Q: The target is a 2Fe-2S ferredoxin-type domain-containing protein from Chlorobiales.

Target sequence: MRIEITVRYGNGKEKCVTIETENVTQRSLQDLALDEGVQIGGACGGIGLCTTCRVQVTRGAEHLPPLTRAEKEFLAQKLLNSQERLACQIAPQSDLSVVLDK

Starting antibody Fv, with each chain numbered sequentially: VH: QVQLQQPGAELVKPGASVKLSCKASGYSEFGSLFNWVKQRPGQGLEWIGNVLDDIPKTNYNEKFKNKATLTVDTSSSTAYMQLSSLTSDDSAFYYCVRYALGATDYWGQGTLVTVSA VL: EIVMTQAAPSVPVTPGESVSISCRSSKSFYSYSFFYYLNWFLQRPGQSPQLLIYRASLRASGVPDRFSGSGSETAFTLRTSRVEAEDVGVYYCMQIEDYPQTFGSGTKLELK

Computed backbone of the complex, before any changes:
């Protein structure tokens, strides 16, 4: 599967990172990004207790698992919107494109 | 390397309050979520609550909501837990804990609070 | 609140023996993302707890590969395949699936 991460910086610059990997069952998007030198948040260490790992999903959202309990709670609190997921809460199983604002 | 520094012991009287500190050393680009855990001597572990040092967000175990107050000073990277209206049931080790990316946990050495008349 | 039950308060072992420690939850862990937010810790005598296993089955950084975790939904197991003297201590499971976070009561691993 092919995972694309677009990192947008406050200065208007972007960095695209592509991850080509086989199917993974126990590793989050946050874990996979970290292996490639891209840190996506991490205030809670990737256990779903913060929103610092939030990303906007631009392609492949229909193949992602349903929202986790943590994501539903943050959505209800308006700390997450309907176009966003927590990178620590999803294990990619198919092609995915996300945007990360730095 | 992140280390969590806690004072070793606090001796306090019933009815008093104590403020426990947890100083983080090392770099954290995205802030930190500080957790607090209680352990009575020879007994198990209880989660008290957590505090995020970048956004003022605090979560409490309901059991401790009227006992503990969690704060953080982001400029010094120091988390605090104030325990109020102390009784002998509050005599315990109190750990601060952070979890970091890369499957790493950081525990302080714990502060032994002894409530003695 | 999710209650975590470790039915065995202690397990006597001989060095080199394989051992399993069980943990059950009062509610099913529900993970569409293939993650069970269940951790295992070892607390050696006189020390702070140390993370061994996270997300039910992944080894934490620096943890020997003789430790493994498995399980799903309500039943989780920690296994160590060759007990060493440094493995003596109390093993706790902990759920972070829902607030409040809760620990199991602990299982003490003791040398015979």
């Amino acid at each position: 599967m092919r995972i694309e991460i677009t990192v947008r910086y406050g200065n208007g610059k972007e960095k695209c990172v592509t991850i080509e990997t086989e199917n993974v069952t126990q590793r989050s998007l946050q874990d996979l990004a970290l292996d490639e030198g891209v840190q996506i948040g991490g205030a809670c260490g990737g256990i779903g207790l913060c929103t610092t790992c939030r990303v906007q999903v631009t392609r492949g959202a229909e193949h992602l698992p349903p929202l986790t309990r943590a994501e539903k709670e943050f959505l209800a609190q308006k700390l997450l919107n309907s176009q966003e997921r927590l990178a620590c809460q999803i294990a990619p199983q198919s092609d995915l494109s996300v945007v990360l604002d730095k | 390397q992140v280390q969590l520094q806690q004072p070793g012991a606090e001796l306090v009287k019933p009815g008093a309050s104590v403020k426990l500190s947890c100083k983080a050393s090392g770099y954290s680009e995205f802030g930190s979520l500080f957790n607090w855990v209680k352990q009575r001597p020879g007994q198990g572990l209880e989660w008290i609550g957590n505090v995020l040092d970048d956004i003022p967000k605090t979560n409490y175990n309901e059991k401790f909501k009227n006992k503990a107050t969690l704060t953080v000073d982001t400029s010094s990277s120091t988390a605090y837990m104030q325990l109020s209206s102390l009784t002998s049931d509050d005599s315990a080790f109190y750990y601060c804990v952070r979890y970091a990316l890369g499957a790493t946990d950081y525990w302080g050495q714990g502060t032994l609070v002894t409530v003695s008349a | 609140e999710i209650v975590m039950t470790q039915a065995a308060p202690s397990v006597p072992v001989t060095p080199g023996e394989s051992v399993s420690i069980s943990c059950r939850s009062s509610k099913s862990f529900y993970s569409y993302s293939f993650f069970y937010y269940l951790n295992w810790f070892l607390q050696r005598p006189g020390q702070s707890p140390q993370l061994l296993i996270y997300r039910a089955s992944l080894r934490a950084s620096g943890v020997p590969d003789r430790f493994s975790g498995s399980g799903s939904e309500t039943a989780f197991t920690l296994r160590t395949s060759r007990v060493e003297a440094e493995d003596v201590g109390v093993y706790y499971c902990m759920q972070i699936e829902d607030y409040p976070q809760t620990f199991g009561s602990g299982t003490k691993l003791e040398l015979k």

All structures and binding effects here are model predictions, so experiments might show something different.

VL S33 grazes target T25, P65, T68, Q89 and A91, while VL I96 rests against target I47. How does VL S33->N/I96->L affect binding strength?

A: Predicted binding strength increases, making this variant the current lead. VL N33 only brushes target T68 and Q89, and VL L96 still meets target I47, so the contacts leave the gain unexplained.

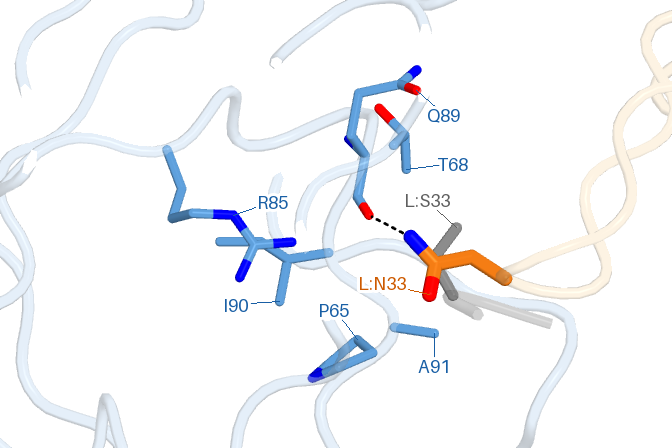
VL S33->N near target T68 and Q89, with the old side chain gray, the new one orange and target residues blue. Each close-up shows one of several predicted models, with close polar atoms joined by dashes; some don't hold up in repeat predictions, and the text doesn't count them.

Q: VH L101 lies against target Q30, Q39, G42 and G45, and VL F35 covers target Q26, R27, S28, Q89 and A91. Is VH L101->W/VL F35->L a help, a hindrance or neither?

A: A predicted hindrance. The tryptophan trades target Q30 for L34, and the leucine misses target R27 and A91. Either change in shape could spoil the fit.

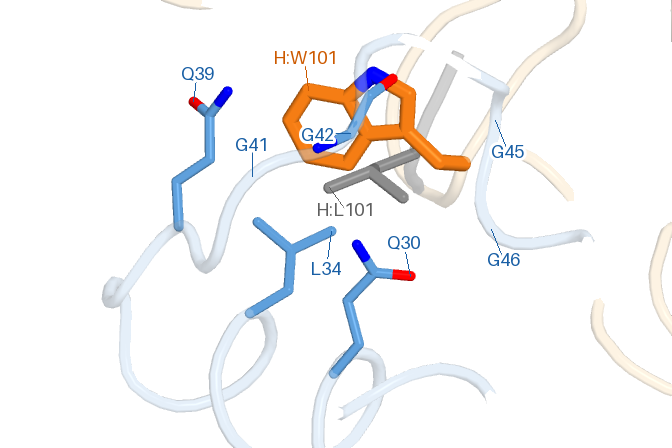
VH L101->W with target Q30, L34, Q39, G42 and G45.

Q: VL L96 contacts target I47. Is VL L96->A affinity-enhancing, affinity-reducing or neutral?

A: Affinity-reducing, as modelled. Alanine only skims target I47 and L49, and is probably too short to cover this hydrophobic patch.

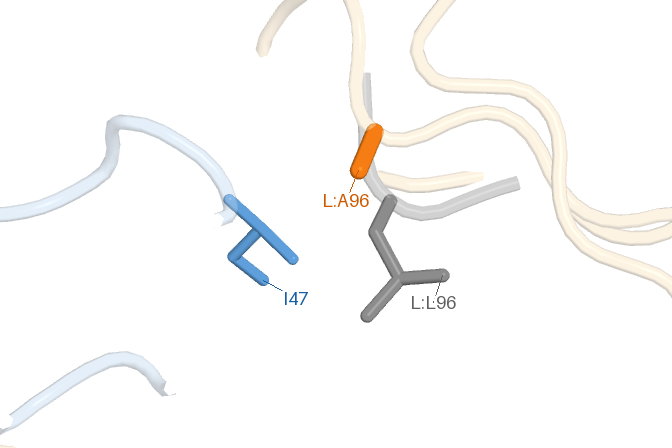
VL L96->A beside target I47.

Q: VL N33 brushes target T68 and Q89, VL F35 covers the patch around target S28, and VL Y37 meets target I47 and hydrogen-bonds to Q89. Does VL N33->S/F35->R/Y37->Q enhance binding?

A: No, predicted binding is greatly diminished. All three new residues make only glancing contact. Losing the aromatic rings is a plausible cause, though no replacement is isolated.

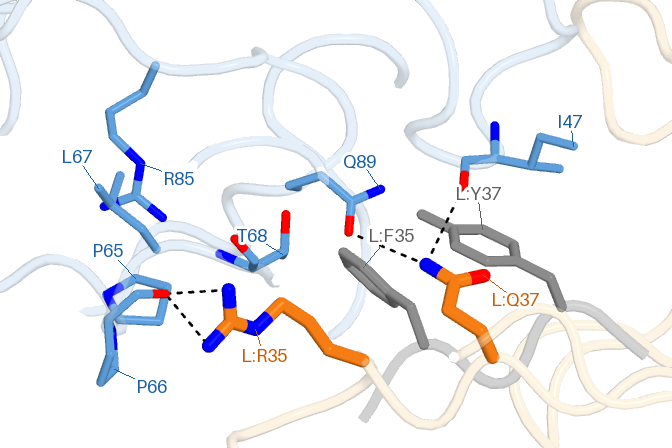
VL F35->R/Y37->Q with target I47, T68 and Q89.

Q: VL Y32 has no stable contact in the current lead. True or false: VL Y32->D weakens binding.

A: False, it is predicted to strengthen it, and this becomes the current lead. Aspartate sits against target T68 and hydrogen-bonds to the R69 backbone, while VL N33 gains a hydrogen bond to target Q89. A short hydrogen-bond acceptor seems to seat this loop better than the ring does.

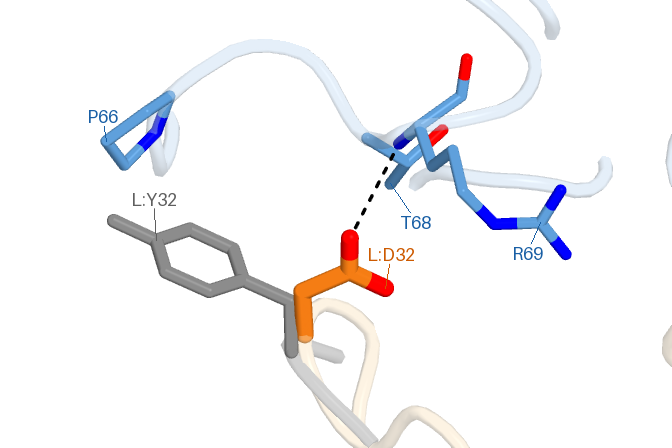
VL Y32->D with target P66, T68 and R69.

Q: VH A100 grazes target G45, while VL F34 and E97 make backbone hydrogen bonds to target Q26 and R69, respectively. What's VH A100->G/VL F34->G/VL E97->D likely to do to binding?

A: Likely enhance it, and all three replacements enter the current lead. Those contacts persist, VL D97 adds a salt bridge to target R69, and VL Y36 gains a backbone hydrogen bond to target Q26. The shorter acid may place its charge better, or the glycines may let the loops settle.

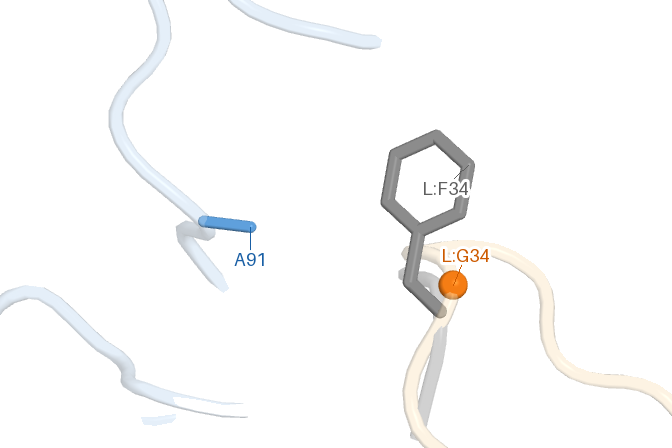
VL F34->G near target A91.

Q: VL Q101 lightly touches target I47 and L49. What is the impact of VL Q101->F?

A: Computed binding strength is essentially unaffected, so the current lead stands. Phenylalanine settles against target L49, but VL L96 loses its packing with target I47, perhaps cancelling the benefit.

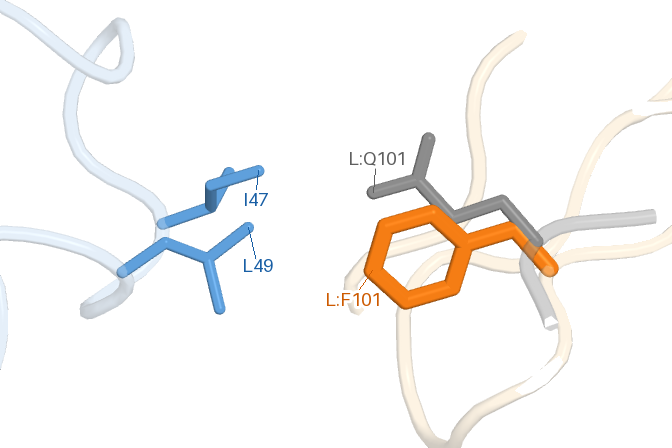
VL Q101->F with target I47 and L49.

Q: VH S32 skims target A43, and VL Y37 still engages target I47 and Q89. What is your verdict on VH S32->G/VL Y37->D?

A: A major hindrance, by prediction. Glycine keeps the faint contact, but aspartate finds no lasting partner. It probably cannot replace a tyrosine that offers both a hydrophobic face and a far-reaching hydroxyl, though the glycine may also contribute.

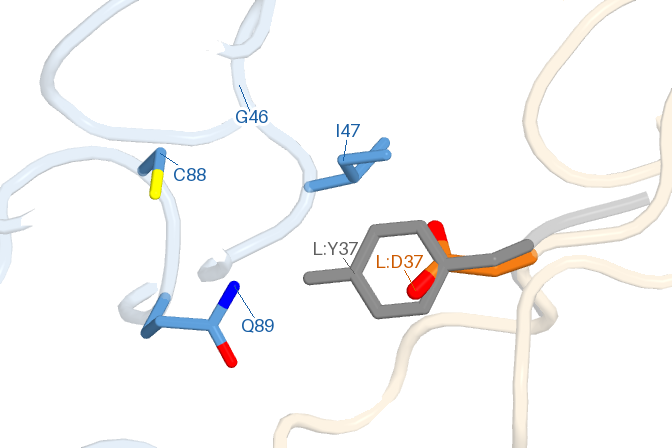
VL Y37->D with target G46, I47, C88 and Q89.

Q: VH Y99 leans on target I47, and VH A103 has no stable contact. How would you classify VH Y99->I/A103->M?

A: As affinity-reducing in the predictions. Isoleucine only brushes target C44 and G45, and methionine grazes G45. Neither appears to make up for the ring's contact with target I47.

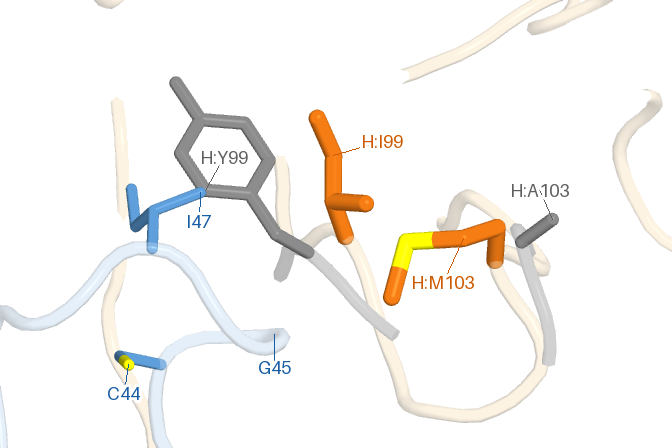
VH Y99->I/A103->M with target C44, G45 and I47.

Q: VH K57 just reaches target Q77, while VL S31 has no consistent partner. Is binding enhanced by VH K57->L/VL S31->N?

A: No, modelled binding is diminished. Leucine skims target L49 and asparagine skims target T68. VL D32 loses its hold on target T68 and R69, suggesting that its loop is disturbed.

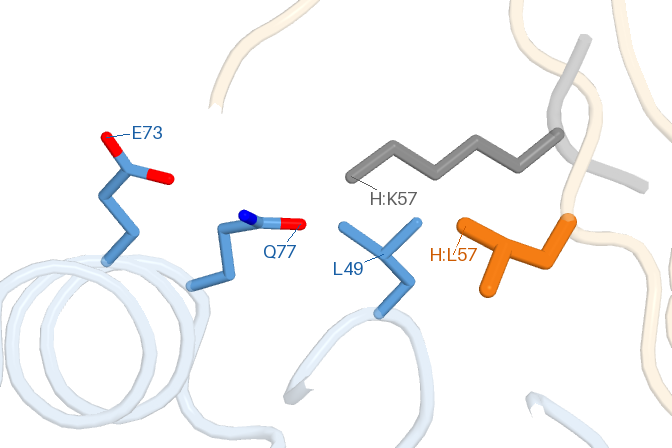
VH K57->L with target L49, E73 and Q77.

Q: The VL G34 backbone hydrogen-bonds to target Q26, and VL D98 forms a salt bridge with target R69. True or false: VL G34->Q/D98->P makes a weaker binder.

A: True, it is predicted to be weaker. Both interactions disappear, with glutamine merely grazing target Q26. Proline removes the charge, and either replacement may restrict the backbone unfavorably.

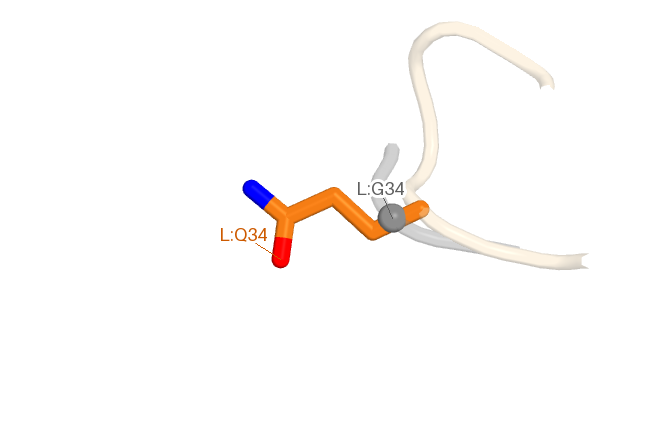
VL G34->Q, with no target residue close enough to be drawn.

Q: VH N50 and G100 brush target L49 and G45, respectively. What's VH N50->V/G100->S expected to do?

A: Likely diminish binding. Valine makes no lasting contact, serine skims target G42 and G45, and VL L96 slips off target I47. The cause may be indirect, as the local contacts explain little.

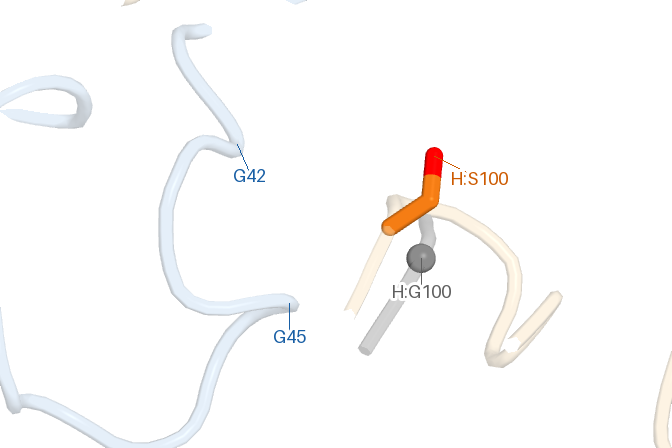
VH G100->S beside target G42 and G45.

Q: VL F35 spans target Q26, R27, S28, I90 and A91, while VL D97 pairs with target R69. How does VL F35->S/D97->Y affect binding strength?

A: Predicted binding strength decreases sharply. Serine loses the whole patch, and tyrosine lies against target R69, keeping the backbone hydrogen bond but not the salt bridge. Lost packing and lost charge may both matter.

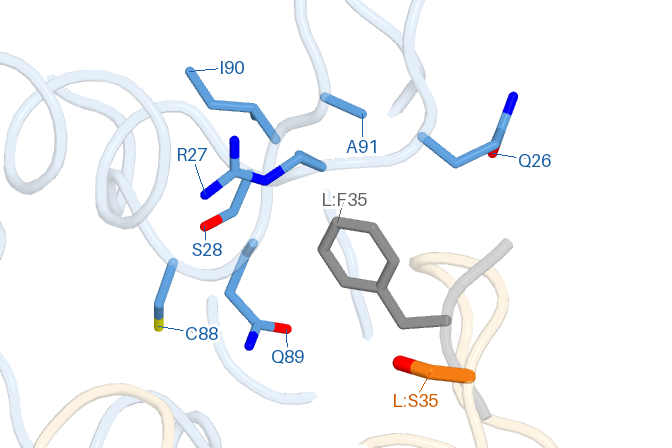
VL F35->S with target Q26, R27, S28, I90 and A91.

Q: VH L101 meets target Q30, Q39, G42 and G45, VL L96 meets target I47, and VL D97 holds target R69. Does VH L101->A/VL L96->Q/VL D97->S help, hinder or do neither?

A: It hinders computed binding. Alanine retains only target Q39, glutamine still contacts target I47, and serine releases target R69. The reduced packing and missing salt bridge are plausible causes.

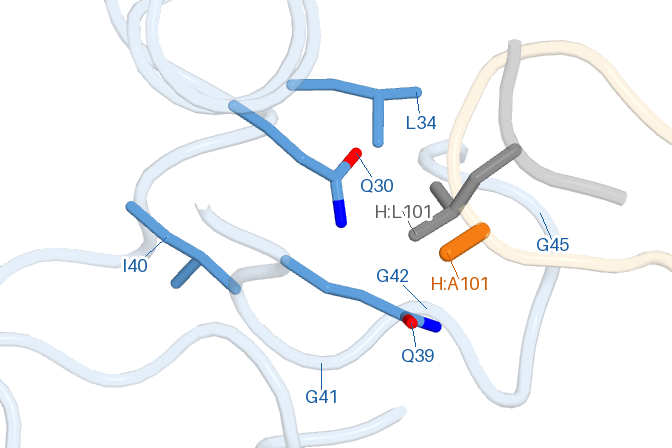
VH L101->A with target Q30, Q39, G42 and G45.

Q: VL L58 rests on target Q26 and R27, and VL D97 bonds to target R69. How do you classify VL L58->R/D97->S?

A: Predicted to be affinity-reducing. Arginine lies against target R27, bringing positive charges together, while serine only grazes target R69. Both changes look electrostatically unfavorable.

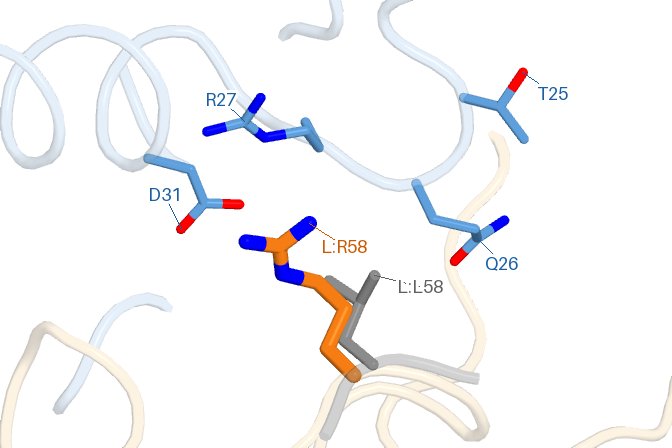
VL L58->R with target T25, Q26, R27 and D31.

Q: VH G31 and K57 lightly touch target A43 and Q77, respectively, and VL A56 has no stable contact. Does VH G31->S/VH K57->L/VL A56->L enhance binding?

A: No, predicted binding is diminished. The new residues make only faint contacts. VH E29 loses its salt bridge to target K102, and VH F30 leaves target G41 and T52, possibly because their loop shifts.

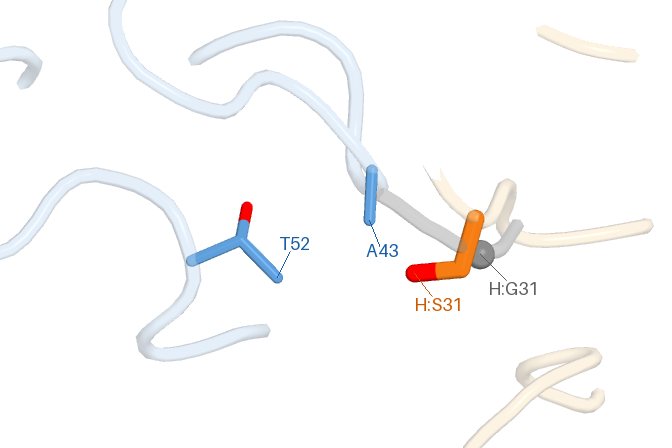
VH G31->S with target A43 and T52.

Q: Which design comes out best overall?

A: The one carrying VH A100->G and VL Y32->D/S33->N/F34->G/I96->L/E97->D. It is predicted to bind far better than the start, with a confidently modelled interface.

Its sequence: VH: QVQLQQPGAELVKPGASVKLSCKASGYSEFGSLFNWVKQRPGQGLEWIGNVLDDIPKTNYNEKFKNKATLTVDTSSSTAYMQLSSLTSDDSAFYYCVRYGLGATDYWGQGTLVTVSA VL: EIVMTQAAPSVPVTPGESVSISCRSSKSFYSDNGFYYLNWFLQRPGQSPQLLIYRASLRASGVPDRFSGSGSETAFTLRTSRVEAEDVGVYYCMQLDDYPQTFGSGTKLELK

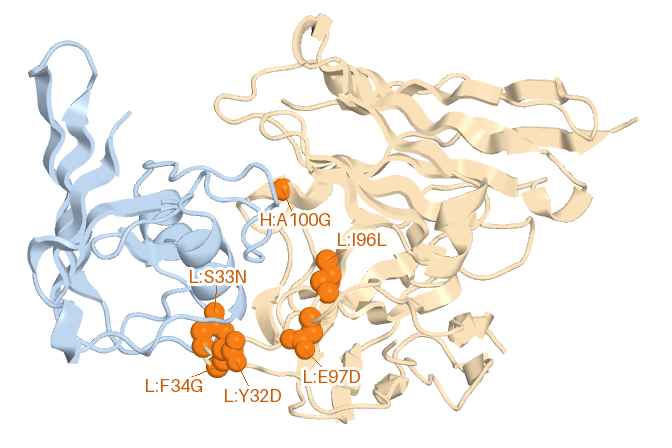
The final complex, with the target pale blue, the binder pale orange and side chains that differ from the start as orange spheres.

Q: What does this target want from a binder?

A: The predictions favor aromatic rings at VL 35, over the patch around target S28 and A91, and at VL 37, between target I47 and Q89. They favor further hydrophobic cover for target I47 from VL L96 and VH Y99, and leucine at VH 101 beside target Q39. Around target R69 they favor aspartates: VL D32 for its backbone, and VL D97 and D98 for its charge. Glycine appears to suit VL 34 and VH 100.

They disfavor removing those rings, shrinking VL L96 to alanine, dropping the acids near target R69, or placing positive charge beside target R27. The preferences at VL 32 and 96 rest on single replacements, while the others are inferred from combined ones.